# Fitting an antibody Fv to a bacterial DUF1844 protein

The target is a bacterial DUF1844 domain-containing protein, and the sequence may be one domain of it. The surface the Fv covers is largely helical, mixing charged and hydrophobic side chains, and runs into a proline-rich stretch near the C-terminus. All structures and binding effects here are computed, not measured.

Target: MNRPLDLRDLVALLVTQALVALGELPDPRSNQQQMDLDAARLAIDLLDVLEQRTRAARSDEEERILLGSLAELRLAYVRVRDAASSAPQPSEGMRG

Starting Fv: VH: EVQLQQSGGELAKPGASVKMSCKSSGYDFLRYIIHWAKQAAGAGLEWIGYIMIEFGSTAYNAAFKGKATLAADKSSSTAYMAAAALTSEDSAVYYCARQYSSAPDYWGQGTTLTVSS VL: DVLMTQAPLTLPVSLGDQASISCRSSQADKKGNPIKYLEWYLQKPGQSPALLIYKISNRASGVPDRFSGSGSGTDFTLKISRVEAEDLGVYYCFQSQEVPYTFGGGTKLEIK

Structure prediction before any mutation:
């Protein structure tokens, strides 16, 4: 059954954009996984704006999906961003 | 040089609160996640939670919800953990650690909290 | 929660021996994915924990190559090919895949 669009649909759009930008989903236009951290951050920041502006007017399910998506995407963003960097370094006690 | 310098040891009475600090230097504090862990005397490590500095968001081990509160001051590159309603079971060494890439890599030296019985 | 069980609790060795420490997770993550964010730490006496291995098998920078990590699914192993005096202390595995993150109970490596 078709339902009217609601907050969950907007969240799903932004989540998908973030996941494509993080290389977690294939880009449908190129069919390649390429990282675009600026685009990923933009999608995450837009979800944050959405969370702040909807606090007074969302269902329990909408809130669960929005807050859960933000938590997952923020962690994924940090991990993808930092995976393009050098390896983690141990504290001084193991370096040497 | 990356460093996490934790605040000095604390001696507290039951029922009191403490706030301990973890000052970072030698890296871009804003980009990273700070984890906190507890180690009671003679015991293993227990994860308390993290704060994502960049996003100002936290996650907690349910065992520490209501006990611990994580915060950060971006201007001083300092993360904080407050612990409330202290009992002798809260006596432990508390560590902060930054997460770089996928793993906590640099750890502070630990803050010893002693709650009198 | 994903619980991490280490064995043995205490591992007495002679210097130069090979040592092997196991870590087992109680389950895969909530989505059914295999654990891939699995770390090993060494806590030497009187010191903070120090990262040895991240993502199951990758040595942290500067960690000697006598340390190796392996495993998949729910079973993970840290091996030390030739134990040196500086390797003594307590080893912890750590999963950082699913909140709450969890440590194993620790394995104390000591001279027999």

Numbering is sequential along each chain. Antibody residues are marked VH or VL, and unmarked residues belong to the target. The starting Fv, which the model cannot place reliably, is our first lead.

## 1. VH F55Y/D105E

With VH F55Y/D105E, predicted engagement of the target intensifies. A pose emerges in which VH Tyr55, in CDR-H2, rests against Arg74, while VH Glu105, in CDR-H3, finds no lasting partner. Aromatic rings suit arginine's flat guanidinium group, but neither replacement can be credited alone. This design becomes the current lead.

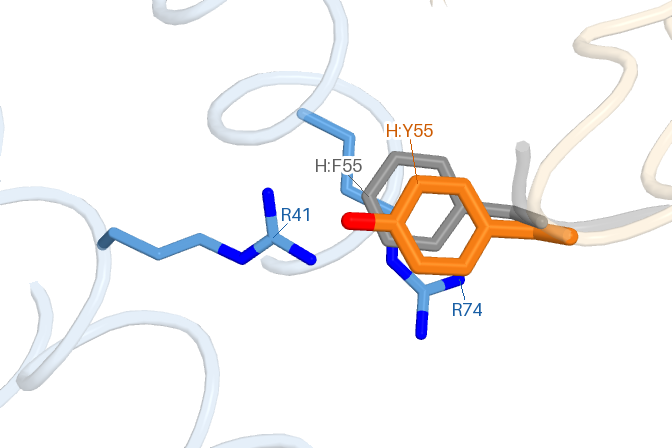
VH F55Y near Arg41 and Arg74, with the old binder laid onto the new pose (old side chain gray, new orange, target residues blue). Throughout, dashed lines are the polar contacts of just the one model drawn; a bond that most other predictions lack is treated as absent in the text.

## 2. VH Y32W/Y100L

By the model's reckoning, VH Y32W/Y100L binds more weakly than the current lead. VH Tyr32, in CDR-H1, grazed Arg81 and Asp82, and VH Tyr100, in CDR-H3, lay against Asp82 and Ser86. The pose is now uncertain. Added bulk or lost hydroxyls could be responsible, and both replacements are dropped.

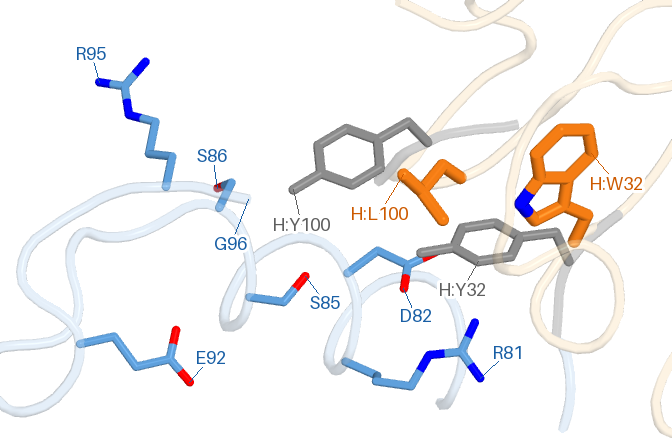
VH Y100L and Y32W near Arg81, Asp82 and Ser86.

## 3. VH M52Y/E54D

A quick look at VH M52Y/E54D predicts badly hurt binding. In CDR-H2, VH Met52 fitted against Arg74 and Leu75, and VH Glu54 formed a salt bridge with Arg41. No dependable pose remains. A rigid ring may not fit where methionine did, or the shorter aspartate may fall short of Arg41.

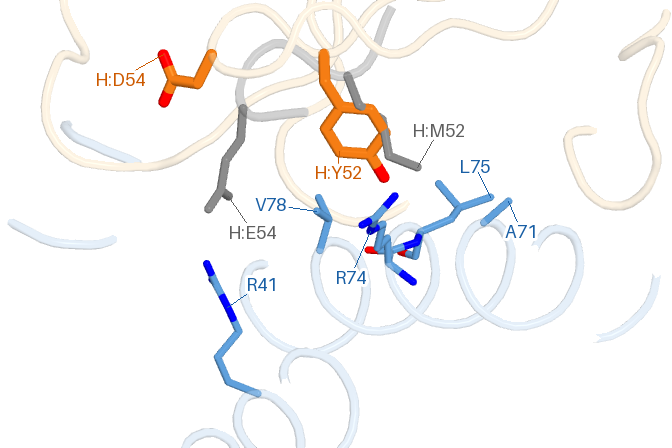
VH M52Y/E54D laid onto the earlier pose, near Arg41, Arg74 and Leu75.

## 4. VH D28S

If the lead acquires VH D28S, the complex is expected to be less stable. VH Asp28, in CDR-H1, had no persistent target contact, yet the serine variant cannot be placed reliably. The contacts do not explain this, and the aspartate stays.

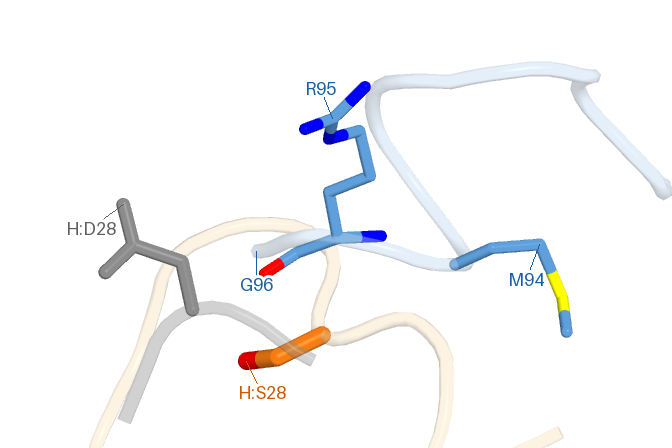
VH D28S laid onto the earlier pose, near Met94, Arg95 and Gly96.

## 5. VH L30T/Y55F/Y100H/E105D

For VH L30T/Y55F/Y100H/E105D, the computed call is favorable. The pose shifts: VH Phe55 meets Arg41 and Tyr77 as well as Arg74, and VH Glu54 gains a salt bridge with Arg81. VH His100 hydrogen-bonds to Ser86, where tyrosine only packed. VH Asp105 brushes Ser91, and VH position 30 remains out of contact.

All four replacements carry forward. Two undo design 1, so the new lead differs from the start only by VH L30T/Y100H.

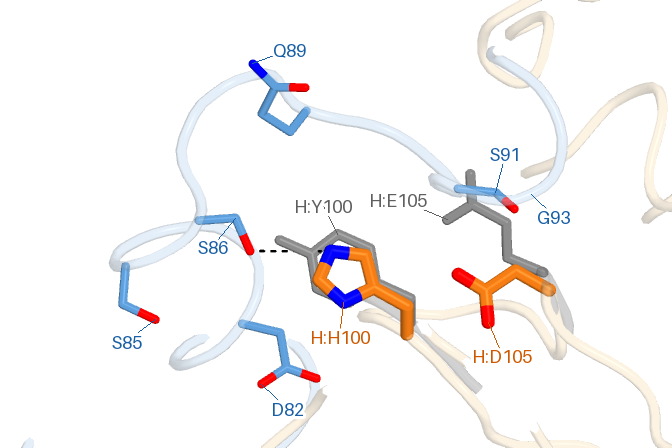
VH Y100H and E105D near Asp82, Ser86, Gln89 and Ser91.

## 6. VH I33V

With VH I33V, modelled engagement persists essentially unchanged. Both side chains sit against Val78 from CDR-H1, so this hydrophobic contact apparently can spare a carbon. The lead keeps isoleucine.

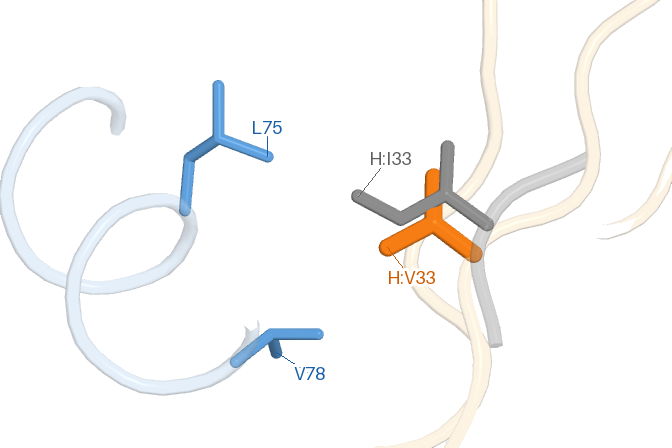
VH I33V beside Leu75 and Val78.

## 7. VH I33K/S57Q/H100L/S102D

The model rates VH I33K/S57Q/H100L/S102D a far weaker binder, with no trustworthy pose. Lysine brings charge to the Val78 contact, and leucine cannot reproduce the hydrogen bond from VH His100 to Ser86. Either could be costly, although the two replaced serines, which only skimmed Arg74 and Arg79, cannot be ruled out.

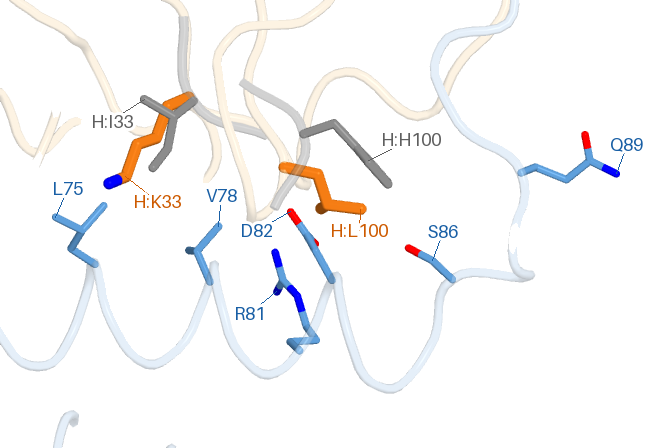
VH H100L and I33K laid onto the earlier pose, near Val78, Asp82 and Ser86.

## 8. VH Y32Q/Q99D/Y106F and VL S61R

VH Y32Q/Q99D/Y106F with VL S61R looks roughly binding-neutral in prediction. VH Gln32 loses a faint contact with Asp82, and VH Asp99 grazes only Asp82, where glutamine also reached Leu75 and Arg79. VH Phe106 leaves Ser91, VL Arg61 leaves Pro90, and the VH Ser101 backbone releases Asp82. These contacts may contribute little here, or the effects may cancel. The lead is unchanged.

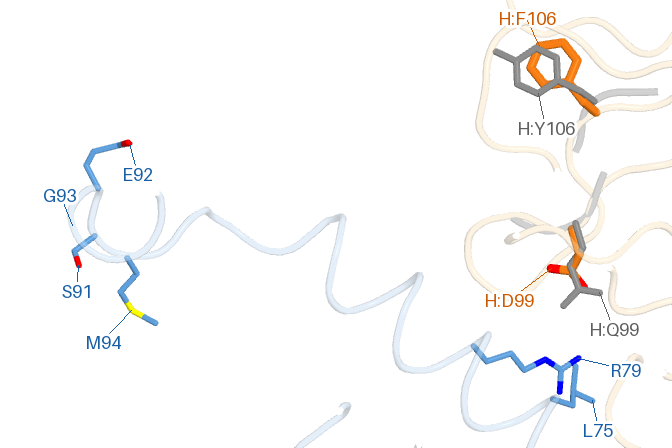
VH Y106F and Q99D near Leu75, Arg79 and Ser91.

## 9. VL Y101F

With VL Y101F, the complex is predicted to be more stable. This CDR-L3 ring loses its hydroxyl and its slight contact with Arg79, but still brushes Leu75. Arg79 gains hydrogen bonds with VL Ser96 and the VH Ser102 backbone, while the VH Ser101 backbone bond to Asp82 disappears. Removing the hydroxyl plausibly lets Arg79 settle among better partners. This is the new lead.

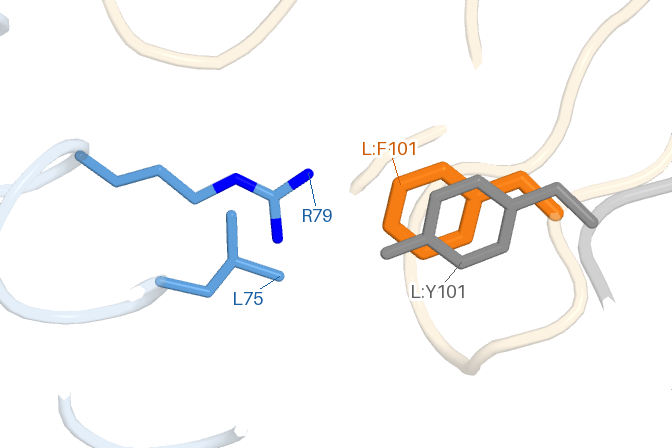
VL Y101F beside Leu75 and Arg79.

## 10. VH M52E

The predicted verdict on VH M52E is strongly unfavorable. Glutamate still lies along Arg74 but loses Leu75. VH Ile33 and VH Tyr50 take up Leu75, and the latter bonds to the Ala71 backbone, but VH Glu54 loses Arg81 and VH Phe55 loses Tyr77. Despite the nearby arginine, this spot seems to need a flexible, nonpolar side chain, so methionine stays.

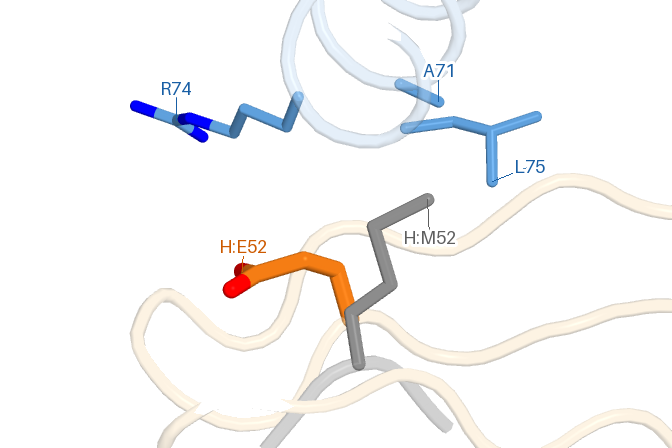
VH M52E near Ala71, Arg74 and Leu75.

## 11. VH S101V

VH S101V leaves computed engagement about level. Valine keeps this CDR-H3 position against Asp82 and adds a backbone hydrogen bond to it, while VH Asp105 stops packing against Gln89. The serine hydroxyl appears dispensable, but the lead stays as it is.

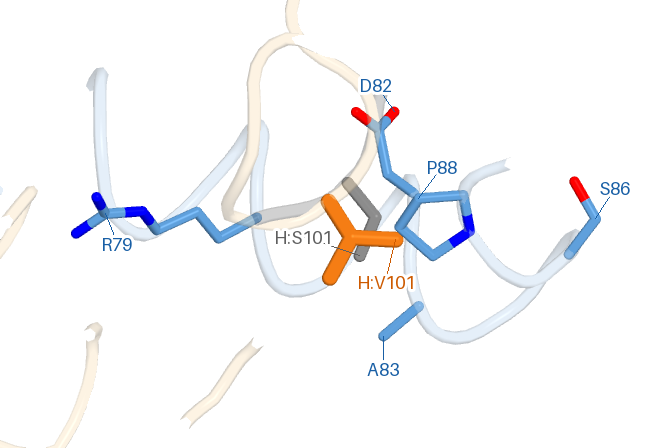
VH S101V near Arg79, Asp82 and Pro88.

## 12. VH D105T/Y106L and VL Y37V/S96M

In the model, VH D105T/Y106L with VL Y37V/S96M binds more weakly than the current lead. VH Asp105 hydrogen-bonded with Gln89 and Ser91, whereas threonine merely skims Pro88 and Pro90. VH Leu106 loses Gln89. VL Val37 still meets Arg79, but VL Met96 keeps only its backbone bond to it. Further bonds to Arg79, Ser86 and Pro88 vanish, and this thinning probably outweighs gains at Arg41 and Asp82.

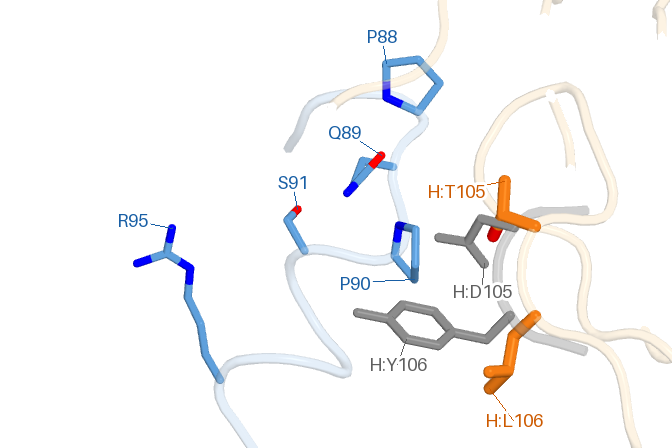
VH D105T/Y106L near Pro88, Gln89, Pro90 and Ser91.

## 13. VH Y106I

VH Y106I appears neutral for predicted binding. Isoleucine lies against Gln89 as tyrosine did, and the VH Trp107 backbone gains a hydrogen bond to Ser91. A ring seems optional at this end of CDR-H3, though the lead retains it.

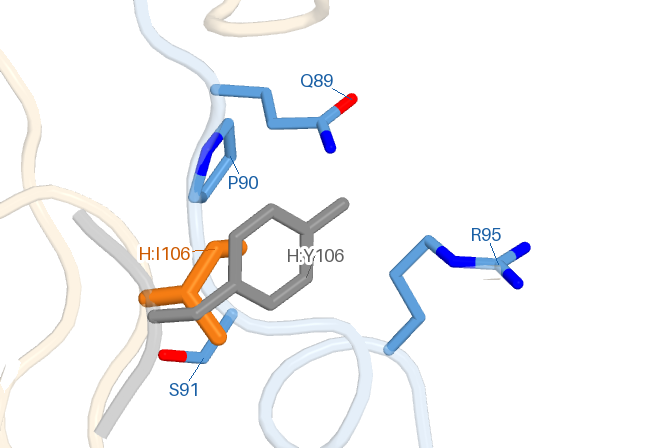
VH Y106I near Gln89, Pro90 and Ser91.

## 14. VH F55Y/D105S

Given VH F55Y/D105S, the modelled complex is less stable. VH Tyr55 keeps Arg74 but loses Arg41 and Tyr77, and the bridge from VH Glu54 to Arg81 breaks. VH Ser105 gives up aspartate's contacts with Pro88, Gln89 and Ser91. Either loss could matter. VH Tyr55 also accompanied the gain in design 1, so its effect may depend on context. Neither replacement is kept.

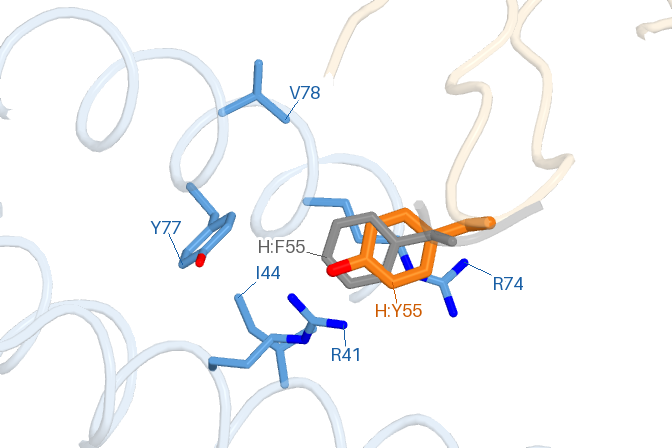
VH F55Y near Arg41, Arg74 and Tyr77.

## 15. VH F55M/S101D and VL S61L/S96G

For VH F55M/S101D with VL S61L/S96G, the computed call is strongly unfavorable, and the pose becomes uncertain. Methionine removes the ring that met Arg41, Arg74 and Tyr77, and VH Asp101 puts a like charge beside Asp82. Glycine removes a hydroxyl partner for Arg79, while VL Leu61 might disturb the backbone pairing with Pro88. These possible causes cannot be separated.

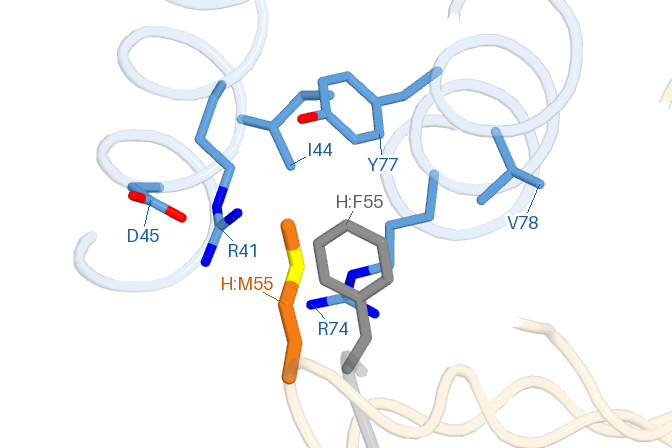
VH F55M laid onto the earlier pose, near Arg41, Arg74 and Tyr77.

## 16. VH H100Y

With VH H100Y, predicted engagement wanes sharply. Tyrosine keeps one hydrogen bond to Ser86 and the contact with Pro88, but loses histidine's bond to the Ser86 backbone. VH Tyr106 picks up Ser91. The compact imidazole probably fits this loop better, though the contacts only partly explain so large a drop. Histidine stays, and this reversal suggests it contributed to the gain in design 5.

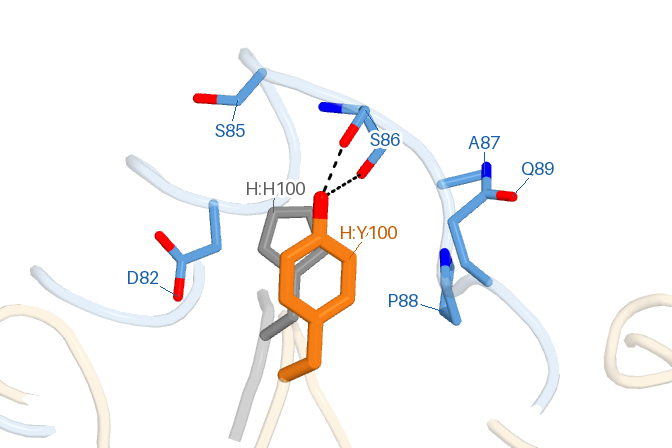
VH H100Y near Asp82, Ser86 and Pro88.

## 17. VH Y32K

By the model's reckoning, VH Y32K is a stronger binder than the current lead. Tyrosine had no stable contact here, whereas lysine lies against Asp82 and forms a salt bridge. VH His100 and the VH Ser101 backbone also engage Asp82. Charge complementarity is the likely reason, and the replacement is kept.

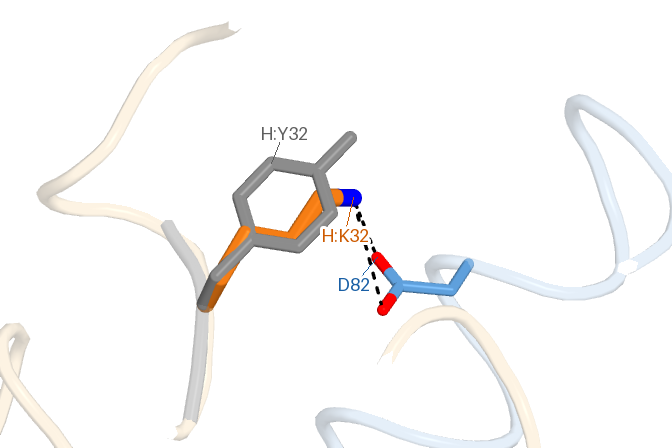
VH Y32K beside Asp82.

## What this target wants

Design 17 is the best overall, carrying VH L30T/Y32K/Y100H and VL Y101F. It is predicted to bind far better than the start, with moderate confidence in its interface.

Final Fv: VH: EVQLQQSGGELAKPGASVKMSCKSSGYDFTRKIIHWAKQAAGAGLEWIGYIMIEFGSTAYNAAFKGKATLAADKSSSTAYMAAAALTSEDSAVYYCARQHSSAPDYWGQGTTLTVSS VL: DVLMTQAPLTLPVSLGDQASISCRSSQADKKGNPIKYLEWYLQKPGQSPALLIYKISNRASGVPDRFSGSGSGTDFTLKISRVEAEDLGVYYCFQSQEVPFTFGGGTKLEIK

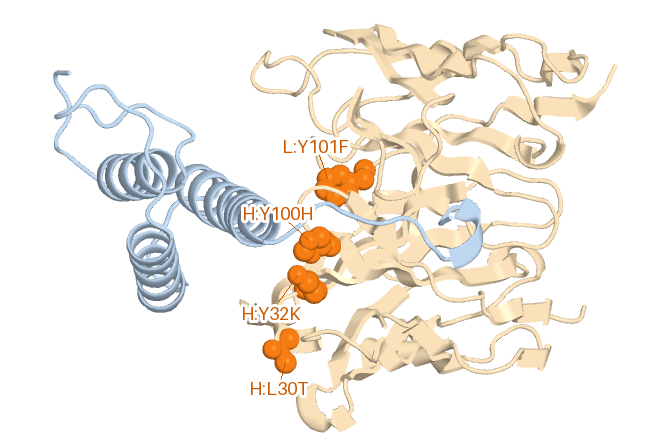
The final complex, with the target pale blue, the binder pale orange and side chains that differ from the start as orange spheres.

Along the helices, the predictions favor a positive VH Lys32 for Asp82, an aliphatic side chain at VH 33 for Val78, and flexible VH Met52 for Arg74 and Leu75. The best pose also has acidic VH Glu54 bridging Arg41 and Arg81, and aromatic VH Phe55 against Arg41, Arg74 and Tyr77. Phenylalanine is favored at VL 101, apparently freeing Arg79 to bond with VL Ser96 and the VH Ser102 backbone.

Toward the C-terminus, the predictions favor hydrogen-bonding VH His100 at Ser86. VH Asp105 and VL Ser61 hold Pro88 and Gln89, and hydrophobic VL framework residues meet Met94, though none of these was tested alone. VH 101 tolerates valine, and VH 106 isoleucine.

The clearest things to avoid are glutamate at VH 52, tyrosine at VH 100 and, for reasons the contacts leave open, serine at VH 28. Charge facing Val78 and an acid beside Asp82 are also suspect, but were tried only alongside other replacements.